Side-chain swaps in a minibinder against a DUF1801 domain-containing protein

Our target is a DUF1801 domain-containing protein, with this sequence: MQLNGKCLEDSRIFERDKRPLKRKIADCLYISAAPEGVRPKLKEVRAAIREVAPMAAESISYGMPYYSYRGRLAWFGLHRAHIGLYLRPPVIEEHRRELAGYKVTKSAVHLSLDKKIPVTLIKKLVRARMKMIEAER

We start from this 85-residue minibinder: GSQLRRVKRQVKKFQKAFDKALKAKDFDGAKAVNDAAEAYFLANGVDPNLDPYAGNPELSPELQAIANLLVDLMFEFVEKLLDAQ

Modelled complex:
Amino acid sequence: MQLNGKCLEDSRIFERDKRPLKRKIADCLYISAAPEGVRPKLKEVRAAIREVAPMAAESISYGMPYYSYRGRLAWFGLHRAHIGLYLRPPVIEEHRRELAGYKVTKSAVHLSLDKKIPVTLIKKLVRARMKMIEAER
Amino acid sequence: GSQLRRVKRQVKKFQKAFDKALKAKDFDGAKAVNDAAEAYFLANGVDPNLDPYAGNPELSPELQAIANLLVDLMFEFVEKLLDAQ
């Protein structure tokens, strides 16, 4: 999905007002810069997040798409063999049974590129994070 | 080979320095470690801006293994920063 011709300024995790080698990637360009074969899967992840949180601000943080909704909602990024979906603890721990078939860390779910994107599960995790943000005030 | 072994040792040093900076809440120090790591991989024939994303078929098996270490290290640093902030 394209943003209305508007590209957000690229923000790497360690960049502060310097001459960037990689700064030209914006979130509207992030997916188009990925290898062609994986773009549909990146679009599926983005769409799932935006469906749950259409009001969330979309930008680049840590070199990858980032979503802010009254707090830090989610990130996703392309890895060698998977897409990383990142959600603040304890979202992953609280869903560990549903995530039993996935490689996870404290903050990350690895969505393998050789399998279908689990859109329903992604929406559930993002929705859970939204509720946590709303409860924190 | 011998290059991969040296890189693995250096990756452990970067990991320790990064962990130390995060424990001290020295986010500028953590940034410096990440920048040093990227420069180190570039000096060892792996471009941190290209090789993690595109899968360069011209890389030798040893350079491909080194690129895998870079990708893993970059994600490790991001996950640790997310936990610290």
């Amino acid at each position: 999905m394209q943003l209305n011709g508007k590209c957000l300024e690229d923000s790497r995790i360690f960049e502060r007002d310097k001459r960037p080698l990689k700064r030209k990637i914006a979130d509207c360009l992030y997916i188009s810069a990925a290898p062609e074969g994986v773009r549909p899967k990146l679009k599926e992840v983005r769409a799932a997040i935006r469906e749950v949180a259409p009001m969330a601000a979309e930008s680049i943080s840590y070199g990858m798409p980032y979503y802010s909704y009254r707090g830090r909602l989610a990130w996703f990024g392309l890895h060698r063999a998977h897409i990383g979906l990142y959600l603040r603890p304890p979202v992953i721990e609280e869903h560990r049974r549903e995530l039993a078939g996935y490689k996870v860390t404290k903050s990350a779910v690895h969505l393998s590129l050789d399998k279908k994107i689990p859109v329903t599960l992604i929406k559930k995790l993002v929705r859970a994070r939204m509720k946590m943000i709303e409860a924190e005030r | 080979g011998s290059q991969l072994r040296r890189v693995k040792r250096q990756v452990k040093k970067f990991q320790k320095a990064f962990d130390k900076a995060l424990k001290a809440k020295d986010f500028d120090g953590a940034k410096a470690v990440n920048d040093a790591a990227e420069a180190y991989f570039l000096a060892n024939g792996v471009d941190p801006n290209l090789d993690p994303y595109a899968g360069n078929p011209e890389l030798s098996p040893e350079l491909q293994a080194i690129a895998n270490l870079l990708v893993d290290l970059m994600f490790e640093f991001v996950e640790k920063l997310l936990d610290a902030q």

All the structures and binding outcomes here come from prediction, and none has been measured.

The binder bearing Phe18→Gly is predicted to stick to the target less well than its parent, meaning the best design so far, which for now is the starting one. Phe18 sits in the binder's first helix and makes no steady contact with the target, yet with glycine there, the model cannot place the binder reliably. No lost contact explains this, though glycine may destabilize the helix or leave a hole in the fold. Phe18 stays.

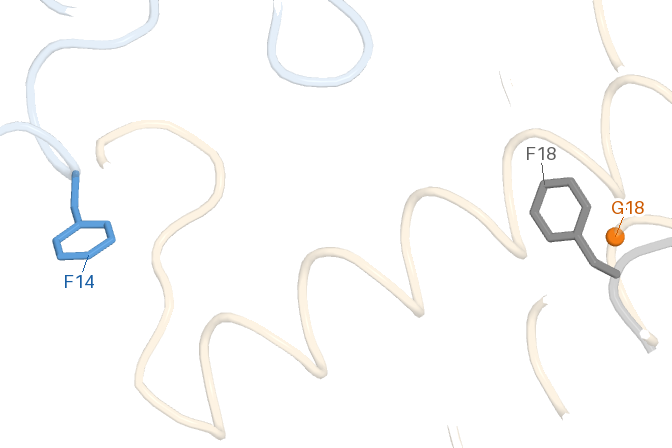
Phe18→Gly and target Phe14, with the old side chain in gray, the new residue in orange and the target in blue. Each close-up shows one of several predicted models, with close polar atoms joined by dashes; the text goes by what most predictions agree on, which may be fewer bonds.

The Leu82→Glu variant, modelled in complex with the target, seems a much weaker binder. In the parent, Leu82 on the third helix rests against target Trp75 and Tyr86 and makes a backbone hydrogen bond to target Arg88. The glutamate version finds no clear binding position. A negative charge is presumably costly to pull out of water and press against aromatic rings, and we keep the leucine.

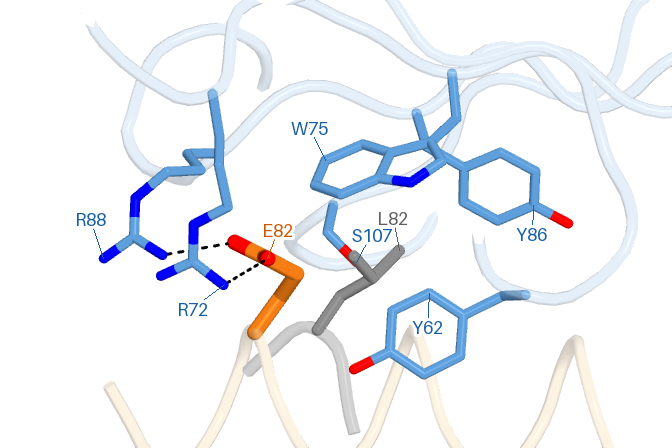
Leu82→Glu among target Tyr62, Arg72, Trp75, Tyr86, Arg88 and Ser107.

Against the target, the Phe75→Leu variant is predicted to perform worse than the parent. The binder's Phe75, also on the third helix, lies against target Leu78, His79 and Tyr86. With leucine, the placement of the binder becomes uncertain. Leucine is hydrophobic too, but it is branched where phenylalanine is flat, so shape may matter here. The parent is unchanged.

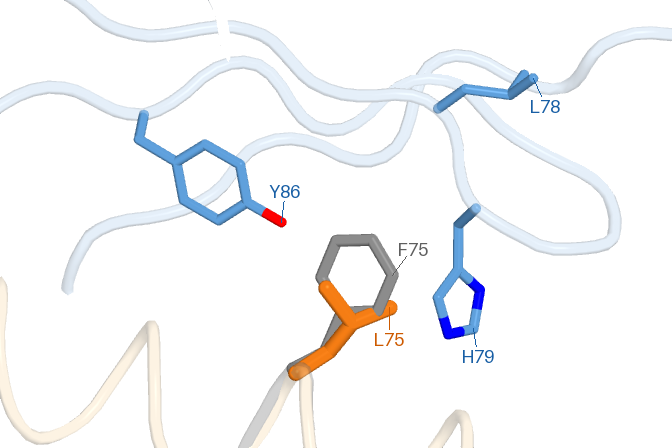
Phe75→Leu, laid onto the parent's pose, with target Leu78, His79 and Tyr86.

If Tyr53→Phe were made in this parent, we would expect binding to be badly compromised. Tyr53 belongs to a binder loop and only grazes target Pro35 and Leu78. The swap removes just a hydroxyl group, yet the model no longer arrives at a dependable complex. Such light contacts do not account for so large a drop, and the variant is set aside.

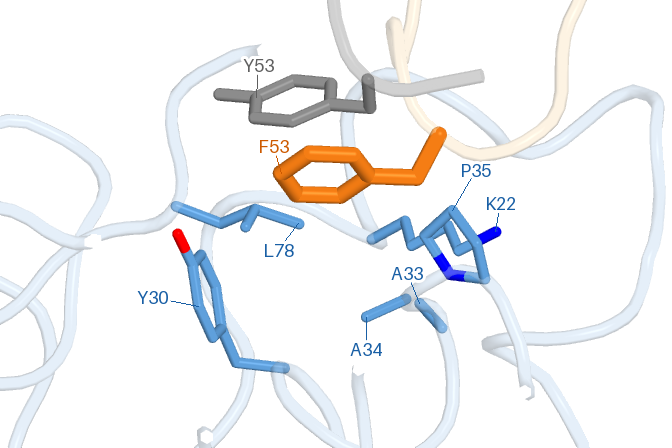
Tyr53→Phe with target Lys22, Tyr30, Ala33, Ala34, Pro35 and Leu78.

In this model, Phe75→His appears to leave the binder better at binding the target. The binder shifts, and the new ring keeps target His79, gives up target Leu78 and Tyr86, and both touches and hydrogen-bonds to target His82. The binder's Glu79 also picks up target His110. Histidine is flat like phenylalanine but smaller, and its ring nitrogens probably suit this partly polar surface. This variant becomes the parent.

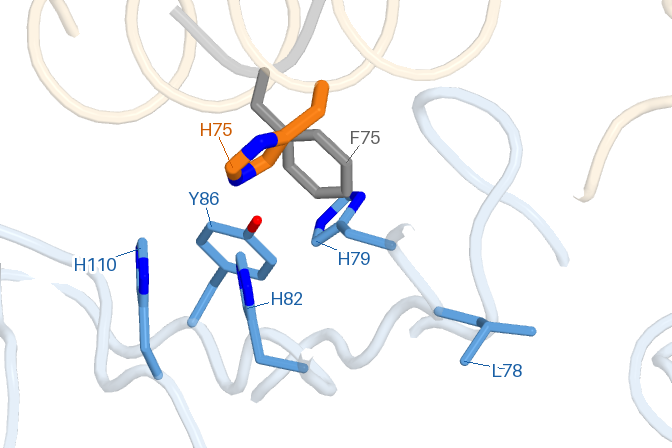
Phe75→His beside target Leu78, His79, His82, Tyr86 and His110.

When introduced into this new parent, Val78→Trp severely impairs predicted binding. Val78, on the binder's third helix, touches target Tyr62 and Met64, and tryptophan extends that reach to target Trp75 and Tyr86. But the binder moves. Although contacts form elsewhere, its Glu79 loses a hydrogen bond to target Tyr86 and its contact with target His110, and its Leu82 leaves target Tyr62. The big ring seems to make room at its neighbours' expense, so valine stays.

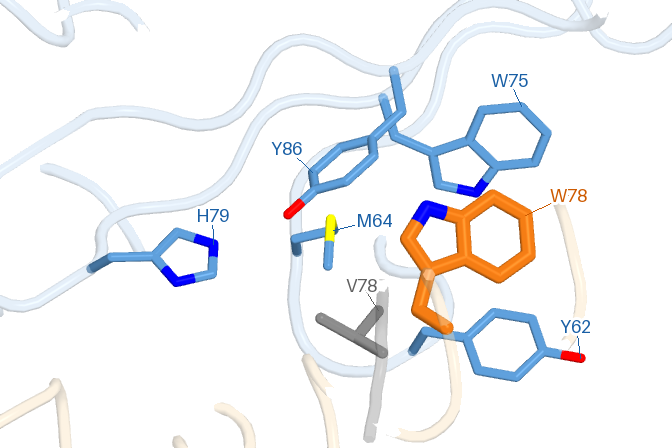
Val78→Trp with target Tyr62, Met64, Trp75, His79 and Tyr86.

The binder bearing Tyr53→Phe, this time alongside its His75, is predicted to hold the target better than the parent does. Here the loop's tyrosine already lies against target Ala34, Pro35 and Leu78. Phenylalanine keeps those and, as the binder shifts, adds target Tyr30 and Ala33. A plain ring plausibly suits this largely nonpolar patch once the loop is seated on it. Notice that the same swap fares badly when the binder has Phe75, so its effect depends on the background. We carry Phe75→His + Tyr53→Phe forward.

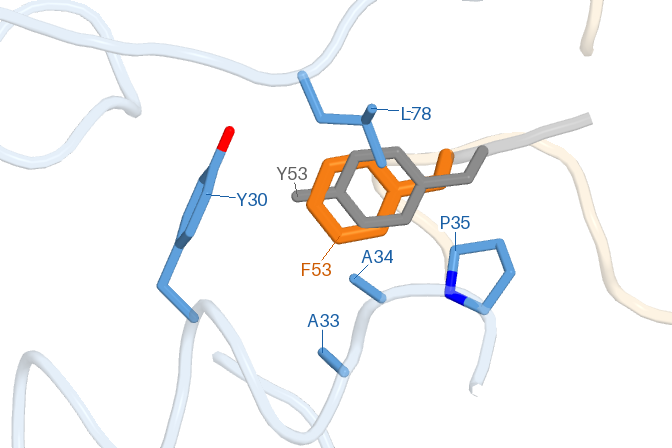
Tyr53→Phe beside target Tyr30, Ala33, Ala34, Pro35 and Leu78.

Modelled with the target, the Leu82→Phe variant looks like a weaker binder. In this parent, Leu82 contacts target Tyr62, Trp75 and Tyr86, with backbone hydrogen bonds to target Arg88 and Ser107. Phenylalanine keeps the aromatic partners and adds target Met64, but the binder is displaced and those hydrogen bonds disappear. The extra bulk may hold the end of the helix out of position. Leucine remains.

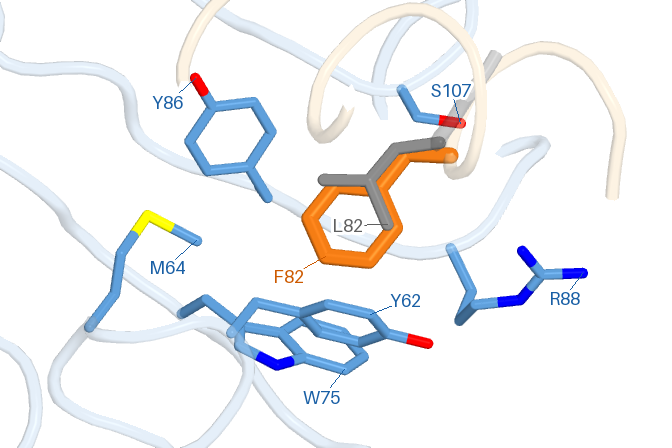
Leu82→Phe with target Tyr62, Met64, Trp75, Tyr86, Arg88 and Ser107.

The Leu82→Arg variant performs far worse than the parent in the prediction, and is dropped. Leucine's aromatic packing and backbone hydrogen bonds give way to a complex the model cannot settle on. Repulsion from target Arg88 could contribute, but glutamate also does badly here, so the simpler inference is that this site disfavours charge of either sign.

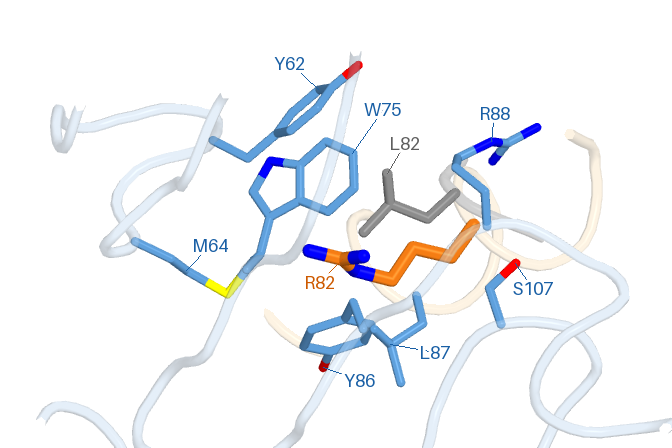
Leu82→Arg, laid onto the parent's pose, with target residues including Trp75, Tyr86, Arg88 and Ser107.

If Val71→Leu were made, predicted binding would be essentially untouched. Valine and leucine at this third-helix position both lean on target Arg80. The binder readjusts, with its His75 gaining packing against target His82, while its Phe53 loses target Tyr30 and its Gln85 loses a hydrogen bond to target Arg72. The extra carbon finds no new partner, and the parent keeps valine.

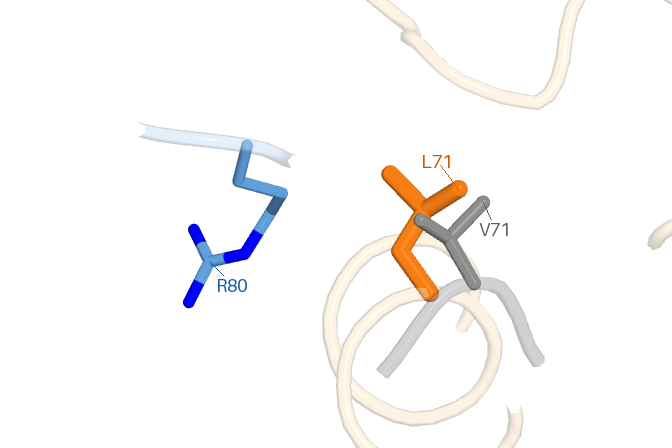
Val71→Leu next to target Arg80.

In the model, Met74→Asn appears to make the binder far better at binding the target. Met74, on the binder's third helix, has no consistent target contact, whereas asparagine lies against target Tyr62. The binder reseats itself so that its Phe18, Lys31 and Asn34 also meet that tyrosine. In exchange, its Asn68 and Val71 leave target Arg80, and its His75 loses the hydrogen bond to target His82.

The shorter side chain may open space for target Tyr62 to nestle among the binder's helices, which would explain why so much changes beyond the swapped residue. The parent now carries Phe75→His + Tyr53→Phe + Met74→Asn.

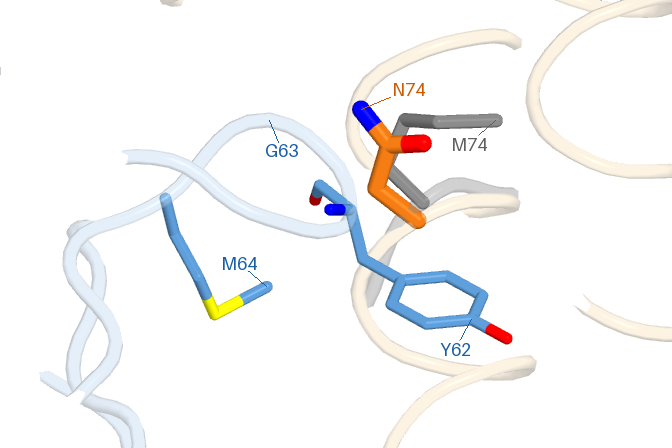
Met74→Asn, with the old binder laid onto the new pose, beside target Tyr62, Gly63 and Met64.

Introduced into this binder, Asn49→Glu has no appreciable effect on computed binding. Position 49 is in a binder loop, and neither side chain stays in touch with the target. The added charge probably just faces water. The swap is not kept.

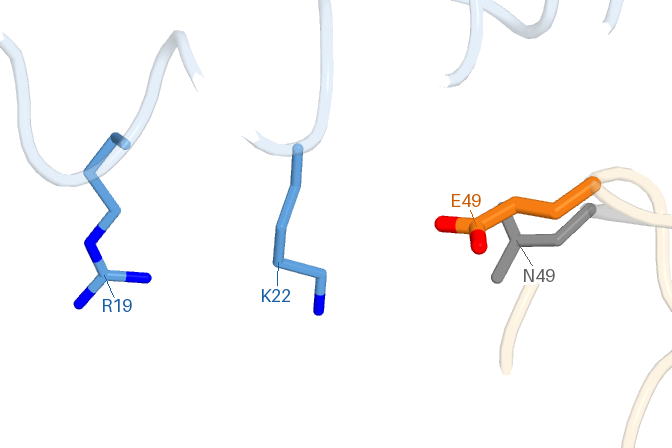
Asn49→Glu with target Arg19 and Lys22.

The binder bearing Phe53→Tyr is expected to stick far less well than the parent. Its loop phenylalanine contacts target Tyr30, Ala33, Ala34 and Leu78. Tyrosine keeps them all, adds target Pro35 and even hydrogen-bonds to the backbone of target Tyr30. Across the interface, however, the binder's Phe18 and Asn74 lose target Tyr62, and its His75 leaves target Met64 and bonds to target His82 again. The hydroxyl's local gain seems to cost the better arrangement elsewhere, so phenylalanine stays.

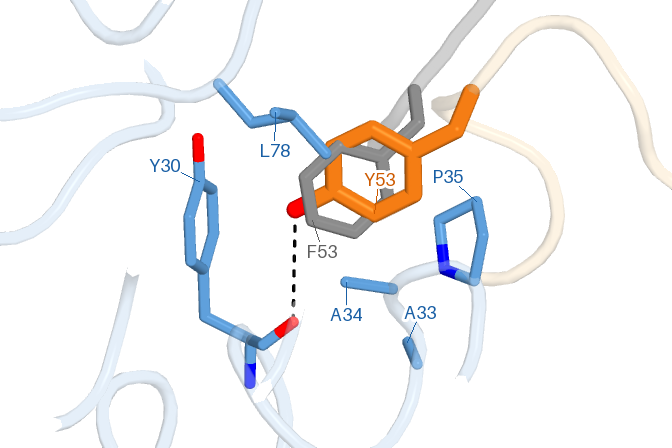
Phe53→Tyr among target Tyr30, Ala33, Ala34, Pro35 and Leu78.

Against the target, the Gln85→Met variant is predicted to perform on par with the parent. Gln85, the binder's C-terminal residue, hydrogen-bonds to target Arg72 and rests on target Arg88. Methionine lies along both arginines and makes a backbone hydrogen bond to the latter, while the binder's Leu81 loses target Arg72. It looks like an even trade, and we stay with glutamine.

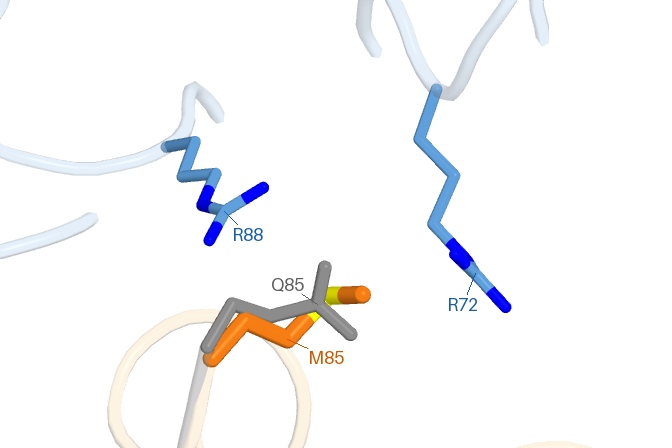
Gln85→Met with target Arg72 and Arg88.

If Lys31→Asp were made, we would expect binding to stay much the same. Lys31, on the binder's second helix, touches target Tyr62. Aspartate hydrogen-bonds to that tyrosine and forms a salt bridge with target Arg72. Elsewhere, the binder's Gln85 gains a backbone hydrogen bond to target Arg88 and its Pro52 loses target Ala33. Polar pairs often repay little more than the cost of shedding water, which may be the case here. Lysine is retained.

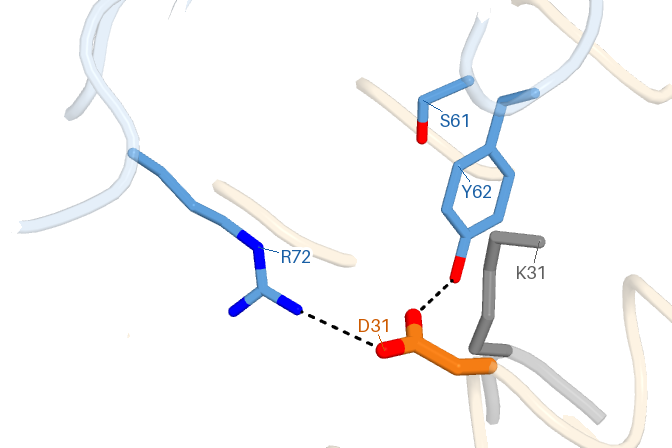
Lys31→Asp beside target Ser61, Tyr62 and Arg72.

In this model, Val71→Trp appears to leave the binder worse at binding. The parent's Val71 now only brushes target Leu78 and His79. Tryptophan presses on both, reaches target Arg80 and hydrogen-bonds to the backbone of target Leu78. But the binder shifts, and its Phe18 and Asn34 come off target Tyr62, while its Pro52 comes off target Ala33. The large ring apparently favours this side of the interface over a more valuable one. Valine stays.

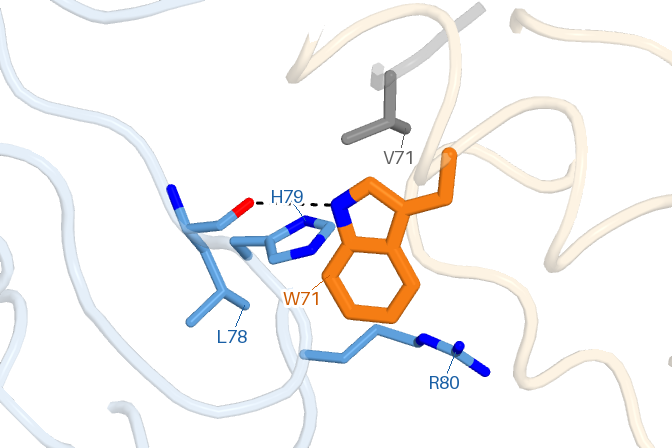
Val71→Trp with target Leu78, His79 and Arg80.

When put into this parent, His75→Phe sharply impairs predicted binding. By now the binder's His75 sits against target Met64, Gly77, His79 and Tyr86, and hydrogen-bonds to that tyrosine and to the backbone of target Leu78. Phenylalanine's ring can make neither bond, and it ends up against target His79, His82 and His110. The binder's Phe18, Lys31 and Asn34 all lose target Tyr62, the latter pair moving to target Phe14. Histidine's nitrogens seem to help position the whole binder, and it is kept.

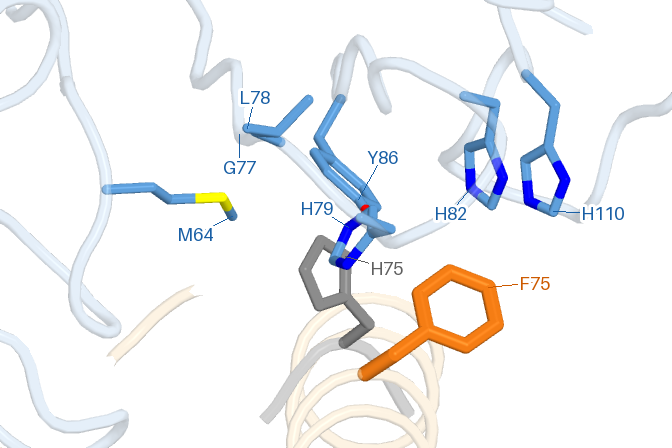
His75→Phe among target Met64, Gly77, Leu78, His79, His82, Tyr86 and His110.

The Phe53→Ile variant, modelled on the target, seems a much weaker binder. Isoleucine keeps target Leu78 but trades target Tyr30, Ala33 and Ala34 for Pro35 and His79. The binder slides, with its Asn68 and Val71 returning to target Arg80 and its Phe18, Lys31 and Asn34 leaving target Tyr62. A short, branched side chain probably cannot span this patch as the ring does, however hydrophobic it is. The parent stands.

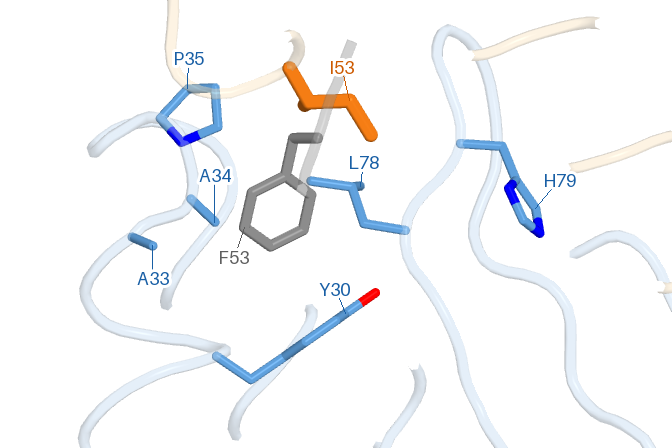
Phe53→Ile with target Tyr30, Ala33, Ala34, Pro35, Leu78 and His79.

The binder bearing His75→Pro is predicted to hold the target far more weakly than the parent does. Proline still touches target His79 and Tyr86, but it loses target Met64 and Gly77 along with histidine's hydrogen bonds. The binder's Asp72 also loses its hydrogen bond to target His79, and its Leu81 leaves target Trp75. Lacking a backbone amide hydrogen, proline may distort the third helix as well. Histidine remains.

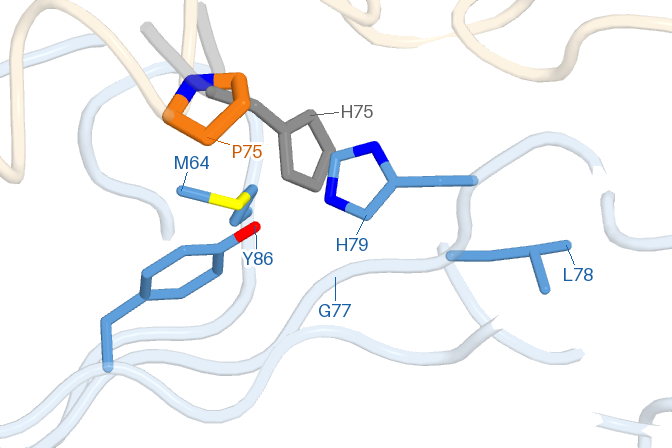
His75→Pro beside target Met64, Gly77, Leu78, His79 and Tyr86.

The best design overall, then, carries Tyr53→Phe + Met74→Asn + Phe75→His, and it is predicted to bind far better than the starting design, with a confidently modelled interface.

Here is its sequence: GSQLRRVKRQVKKFQKAFDKALKAKDFDGAKAVNDAAEAYFLANGVDPNLDPFAGNPELSPELQAIANLLVDLNHEFVEKLLDAQ

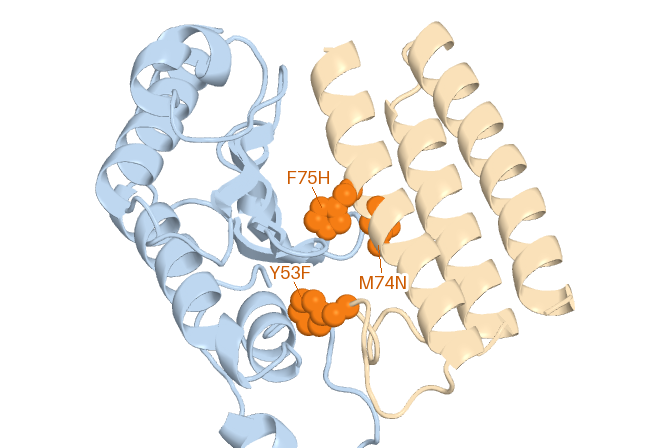
The whole final complex, with the target in pale blue, the binder in pale orange and the side chains of Tyr53→Phe + Met74→Asn + Phe75→His as orange spheres.

So what does this target want from a binder? The predictions favour an interface carried mainly by the binder's third helix. At position 75 they favour histidine, a flat ring that can hydrogen-bond to target Tyr86 and the backbone of target Leu78. At 74 they favour asparagine over methionine, with the binder's Phe18, Lys31 and Asn34 joining it around target Tyr62. At 78 and 82 they favour modest aliphatic side chains, valine and leucine, against target Trp75 and Tyr86. In the binder's loop, once its His75 is present, they favour phenylalanine at 53, spanning target Tyr30, Ala33, Ala34 and Leu78. The binder's Asp72, Glu79 and Asp83 add polar contacts, though no variant tests them, and the swaps tried at 31, 49 and 85 make little difference.

The predictions argue against charge or an aromatic ring at binder position 82, tryptophan at 71 or 78, glycine at 18, isoleucine at 53, and phenylalanine, leucine or proline at 75. They also warn us against judging a swap by its own new contacts, because a side chain can gain partners and still lower predicted binding when the rest of the binder loosens its hold, especially around target Tyr62.